# Variants of a minibinder against a mitochondrial transcription termination factor

The target is a mitochondrial transcription termination factor from fabids, possibly a single domain of it.

Target sequence: MISKTVWERGIEAYKNFGLSDDQMYPAFKKQPMCMLISEKKINKMMKFFLTKLNTETSAICKYPNLLLFSLEKRLIPRCSVLQLLVSTGLMNEDIKLFHPPTMTEKKFVEMLVRKYQHVLLDIVKAHEGKIEFQGFPVVLKL

Starting binder: MSSEDELEERDKLAQEILNSIPNEKERKAAELLIKVRKSKDPEEKLRLLEEAMEIMSDSDPETKEIFKDMFEDYIEEDR

All structures and effects on binding come from computation, not measurement.

## The helical contact surface

Q: With the starting binder as parent, what does D11E/R37P/E72R do?

A: It is predicted to diminish binding. The pose shifts, position 11 leaves target Lys4 and position 37 leaves target Val6, although the new Arg72 packs against target Lys73. Proline may also disrupt the binder's second helix.

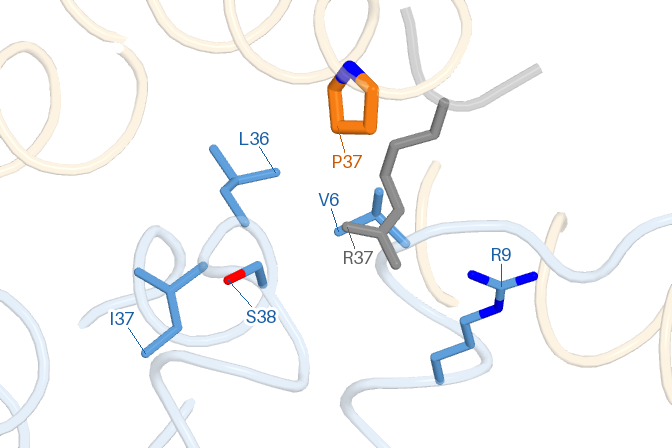
R37P near target Val6 and Leu36, with old side chains gray, new ones orange and target residues blue. Each close-up shows one of several predicted models, with close polar atoms joined by dashes; the discussion ignores those that don't recur across predictions.

Q: How does F67Q/D69F/E72V fare?

A: It is predicted to destabilize the complex severely, and no reliable binding arrangement emerges. The parent's Phe67 rests on target Met33, while its Asp69 pairs with target Lys41. Swapping their nonpolar and polar characters may spoil both contacts.

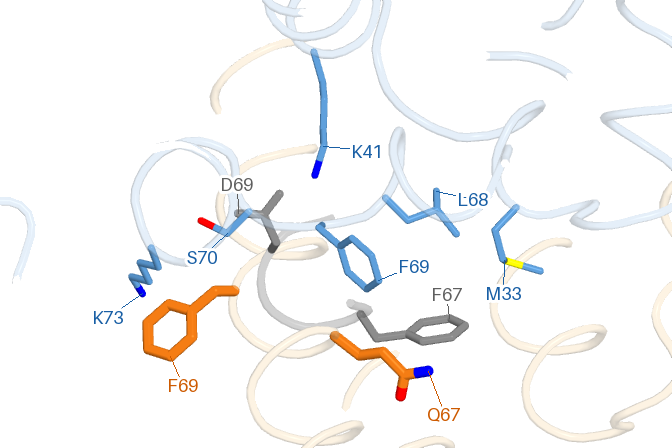
D69F and F67Q laid onto the parent's pose, near target Met33, Lys41 and Ser70.

Q: What follows from A30L/E65D/Y74F?

A: Predicted binding is essentially unchanged, and the parent stays. In a shifted pose, binder Asp65 keeps the salt bridge to target Arg74, and Leu30 reaches target Pro32 as well as Met33. Binder Phe74 lacks the hydroxyl that bonded to target Leu36's backbone, so gains and losses may cancel.

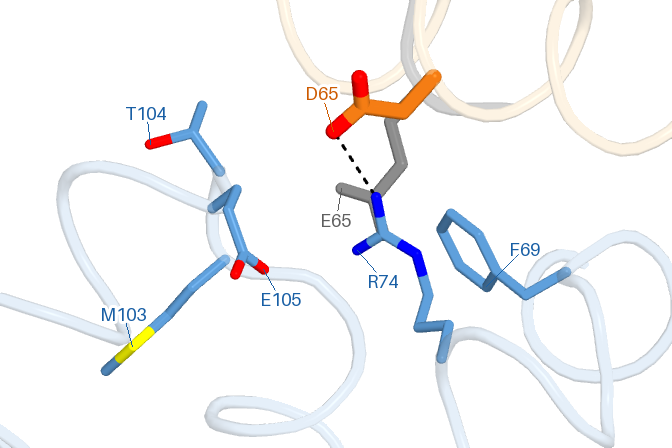
E65D near target Arg74, with the old binder laid onto the new pose.

Q: What is the effect of L7R/E62I/M70V?

A: This variant is predicted to stabilize the complex and becomes the parent. Binder Arg7 adds a salt bridge to target Glu8. In the fourth helix, Ile62 trades a bridge to target Arg74 for packing against target Thr104, and Val70 keeps target Ile37 while exchanging Met33 for Leu68. Compact nonpolar side chains may suit this surface, but no change is tested alone.

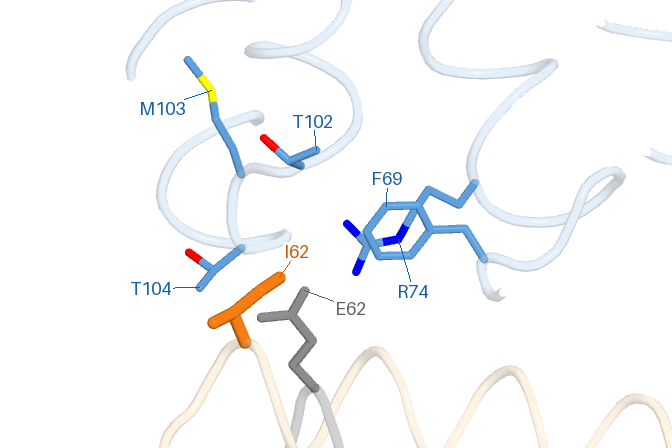
E62I near target Arg74 and Thr104.

## Around target Trp7 and Phe69

Q: What does D11G/I17L/R37F do to this parent?

A: Binding is predicted to diminish. Binder Gly11 loses a hydrogen bond to target Trp7, and Leu17 exchanges several neighbors, including target Pro32, for Trp7 and Leu36. Phenylalanine cannot replace binder Arg37's hydrogen bonds to the target backbone or its salt bridge to target Glu39.

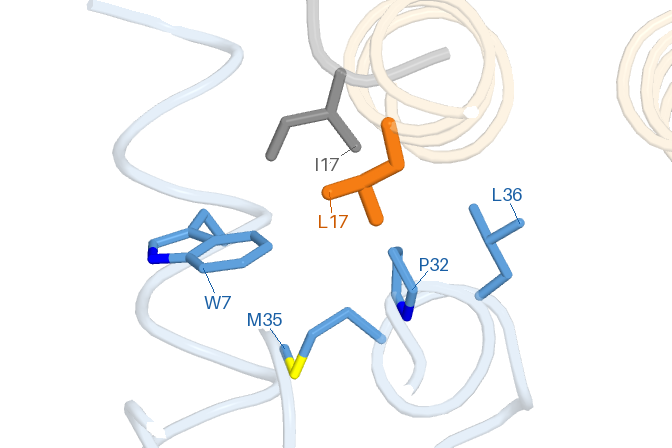
I17L near target Trp7, Pro32, Met35 and Leu36, with the old binder laid onto the new pose.

Q: How does R7F/A14I/E65Y compare?

A: It is predicted to diminish binding sharply. Binder Phe7 and Tyr65 still touch target Glu8 and Arg74, respectively, but neither can form a salt bridge. Binder Ile14 gains target Met35, apparently too little compensation.

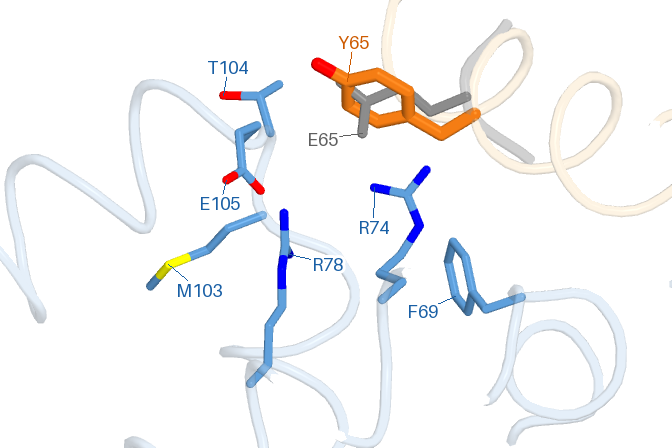
E65Y near target Arg74, Thr104 and Glu105.

Q: What happens with R7H/P61N/D69L?

A: The complex is predicted to be greatly destabilized, with no dependable placement of the binder. The parent's Arg7 pairs with target Glu8, and its Asp69 bonds to target Ser70's backbone. Mostly neutral histidine and nonpolar leucine are plausibly poor substitutes. The parent's Pro61 only grazes the target.

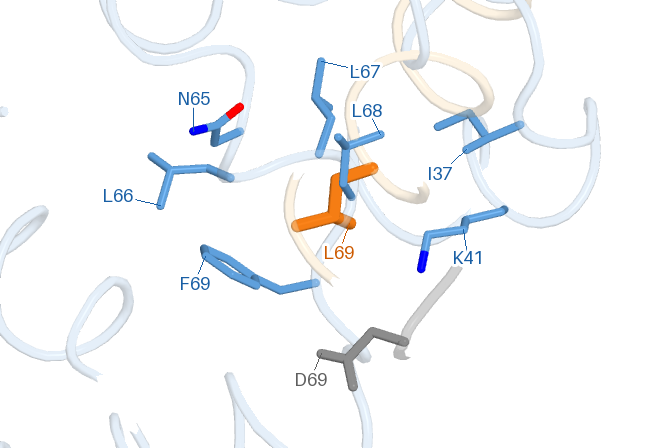
D69L laid onto the parent's pose, near target Lys41, Leu68 and Phe69.

Q: What does Q15I/I66W/Y74N bring?

A: It is predicted to destabilize the complex markedly. Binder Ile15 loses target Trp7, while Asn74 preserves the bond to target Leu36's backbone. Binder Trp66 keeps target Leu68 and Phe69 and adds Met33, but its bulk may disturb neighboring Glu65, which loses target Thr104 and Glu105.

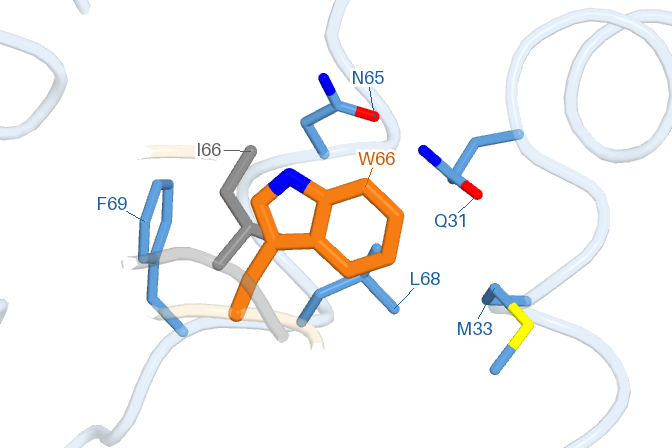
I66W near target Met33, Leu68 and Phe69.

Q: How does R10F/D73A/E76T turn out?

A: The changes are predicted to diminish binding steeply. Binder Phe10 escapes a like charge at target Lys15 and packs against target Trp7, Glu8 and Ile11. However, Ala73 forfeits the salt bridge to target Lys41, and Arg7's bridge also disappears. Binder position 76 has no lasting contact either way.

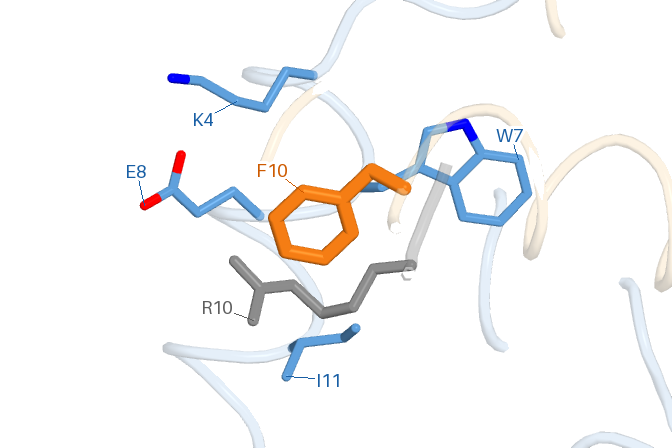
R10F near target Trp7, Glu8 and Ile11, with the old binder laid onto the new pose.

Q: What comes of A14G/R37M/R79Q?

A: The variant is predicted to destabilize the complex. Binder Gly14 only brushes target Trp7. Met37 packs against target Val6 and Leu36 but lacks arginine's hydrogen bonds and salt bridge, suggesting that this binder position needs more than bulk. Binder position 79 stays out of steady contact.

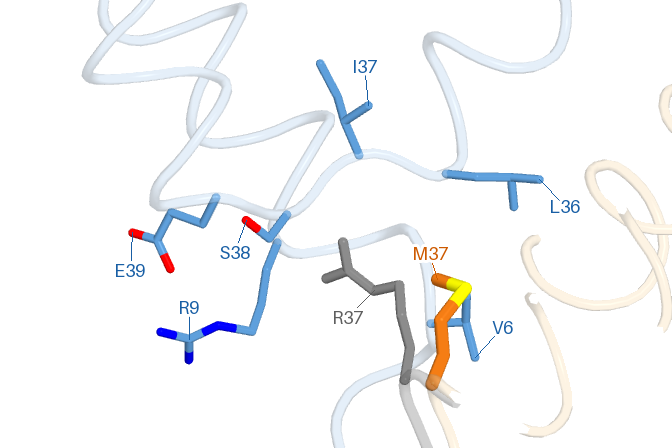
R37M near target Val6, Leu36 and Glu39.

Q: What is the result of L13Y/E65K/D69E?

A: It is predicted to diminish binding substantially. Binder Lys65 puts a positive charge beside target Arg74, where glutamate supplied a partner, a likely cost. Binder Glu69 picks up a bridge to that arginine and keeps the bond to target Ser70, without rescuing the variant. Position 13 still touches target Tyr25.

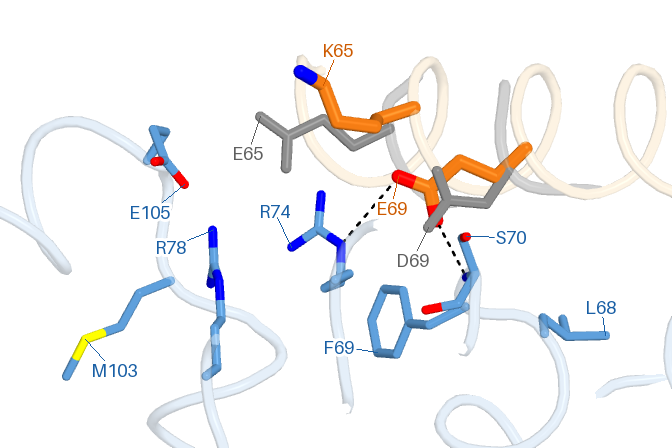
D69E and E65K near target Ser70 and Arg74.

## Around target Leu36 and Lys41

Q: How does the complex respond to L13V/N19I/L33Y?

A: These changes are predicted to boost binding, and the variant becomes the parent. Binder Tyr33 covers target Met33, Leu36 and Ile37, where leucine touched only Met33; a broad ring seems suited to this nonpolar patch. The pose shifts: binder Val13 leaves target Tyr25 for Val6 and Arg9, Glu16 bonds to target Ser3, and Arg7 loses its salt bridge. Binder Ile19 makes no lasting contact.

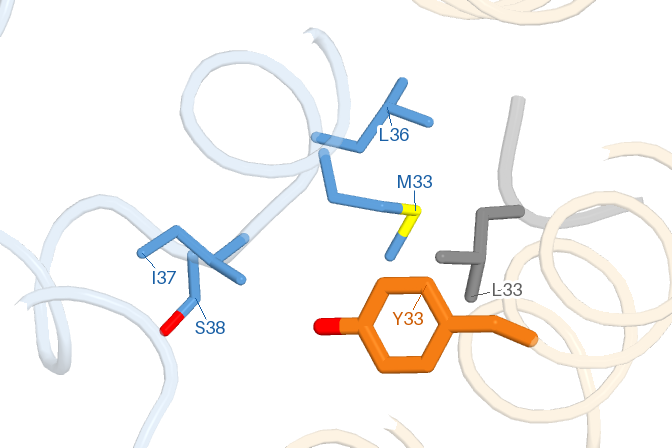
L33Y near target Met33, Leu36 and Ile37.

Q: Starting from this parent, what does A14G/Y33L/D73E do?

A: It is predicted to destabilize the complex strongly. Binder Leu33 scarcely reaches the patch tyrosine covered, Gly14 loses a faint contact, and Glu73 bridges to target Lys44 instead of Lys41. The pose moves, and binder Val13 and Glu16 lose their hold on target Val6, Arg9 and Ser3.

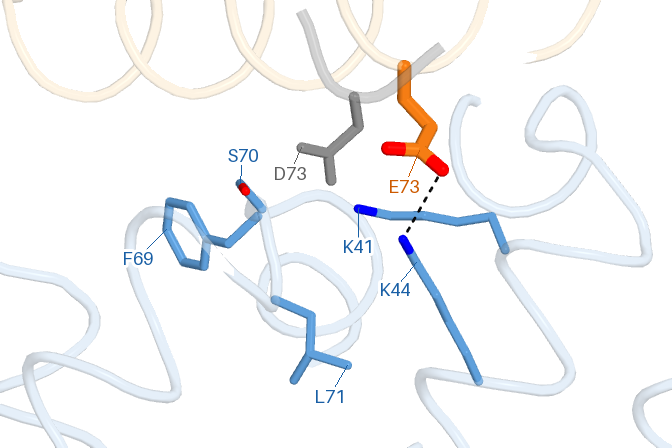
D73E near target Lys41, Lys44 and Ser70.

Q: What about A30T/Y33L/D73E?

A: Binding is again predicted to diminish greatly. Binder Glu73 now pairs with both target lysines, 41 and 44, and Thr30 is as peripheral as alanine was. Binder Leu33 only grazes target Met33, and the same first-helix contacts vanish. Suspicion falls on the two shared changes.

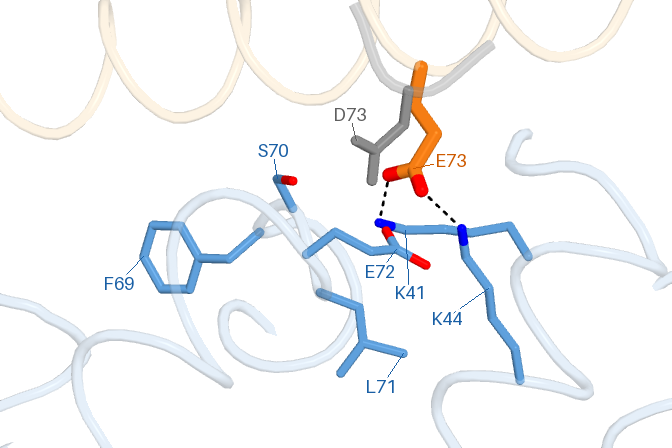
D73E near target Lys41, Lys44 and Glu72.

Q: Where does E16R/I62E/D73G lead?

A: The complex is predicted to be heavily destabilized. In an altered pose, binder Arg16 loses target Ser3 and Val6, Glu62 gives up close packing against target Met103 and Thr104, and Gly73 loses target Lys41 and Ser70. Any of these could contribute.

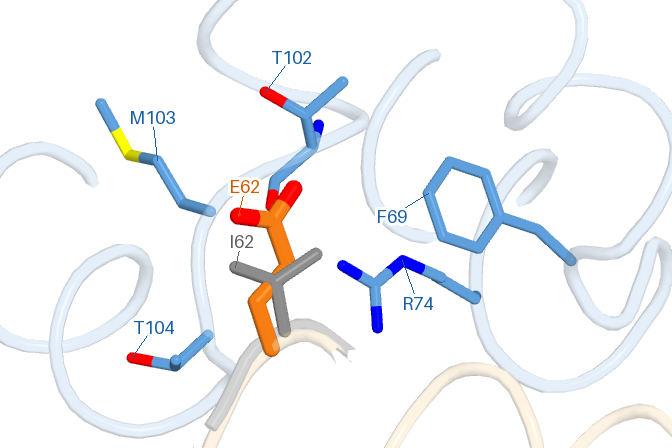
I62E near target Thr102, Met103 and Thr104.

Q: What does A14S/D73E/E77L do?

A: It is predicted to leave stability about the same, so the parent stays. Binder Glu73 bridges target Lys41 and Lys44, Leu77 loses a hydrogen bond to target Ser38, and Ser14 remains marginal. Glutamate thus seems tolerable at 73, pointing to Y33L as the likelier cause of the losses when they appear together.

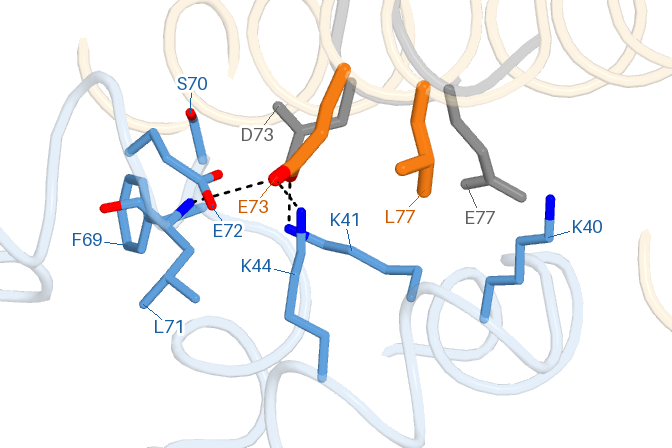
D73E and E77L near target Lys40, Lys41 and Lys44.

## What the target wants

The best design combines L7R/E62I/M70V with L13V/N19I/L33Y and is predicted to bind far better than the start, with a confidently modelled interface.

Its sequence: MSSEDEREERDKVAQEILISIPNEKERKAAELYIKVRKSKDPEEKLRLLEEAMEIMSDSDPITKEIFKDVFEDYIEEDR

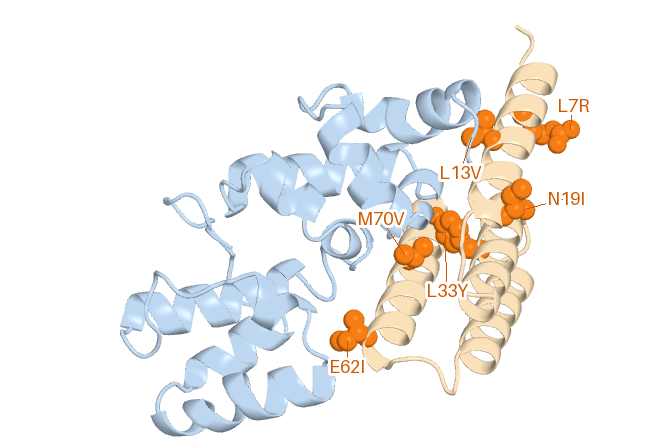
The whole final complex, target pale blue and binder pale orange, with side chains that differ from the start as orange spheres.

The predictions favor a nonpolar center. Binder Tyr33 covers target Met33, Leu36 and Ile37, flanked by Ile17 and Phe67. Branched side chains at binder positions 66 and 70 meet target Leu68, Ile62 meets target Met103 and Thr104, and Val13 meets target Val6.

Around this center, they favor an acid at binder 65 for target Arg74 and another at 73 for target Lys41; aspartate or glutamate appears workable at both. They also favor keeping binder Asp69 for target Ser70's backbone, Arg37 for target Leu36's backbone, and Glu16 for target Ser3.

The predictions argue against returning binder position 33 to leucine, enlarging 66 to tryptophan, placing lysine opposite target Arg74, or replacing these polar anchors with nonpolar residues. Because the changes always come in groups, each single-position preference remains an inference.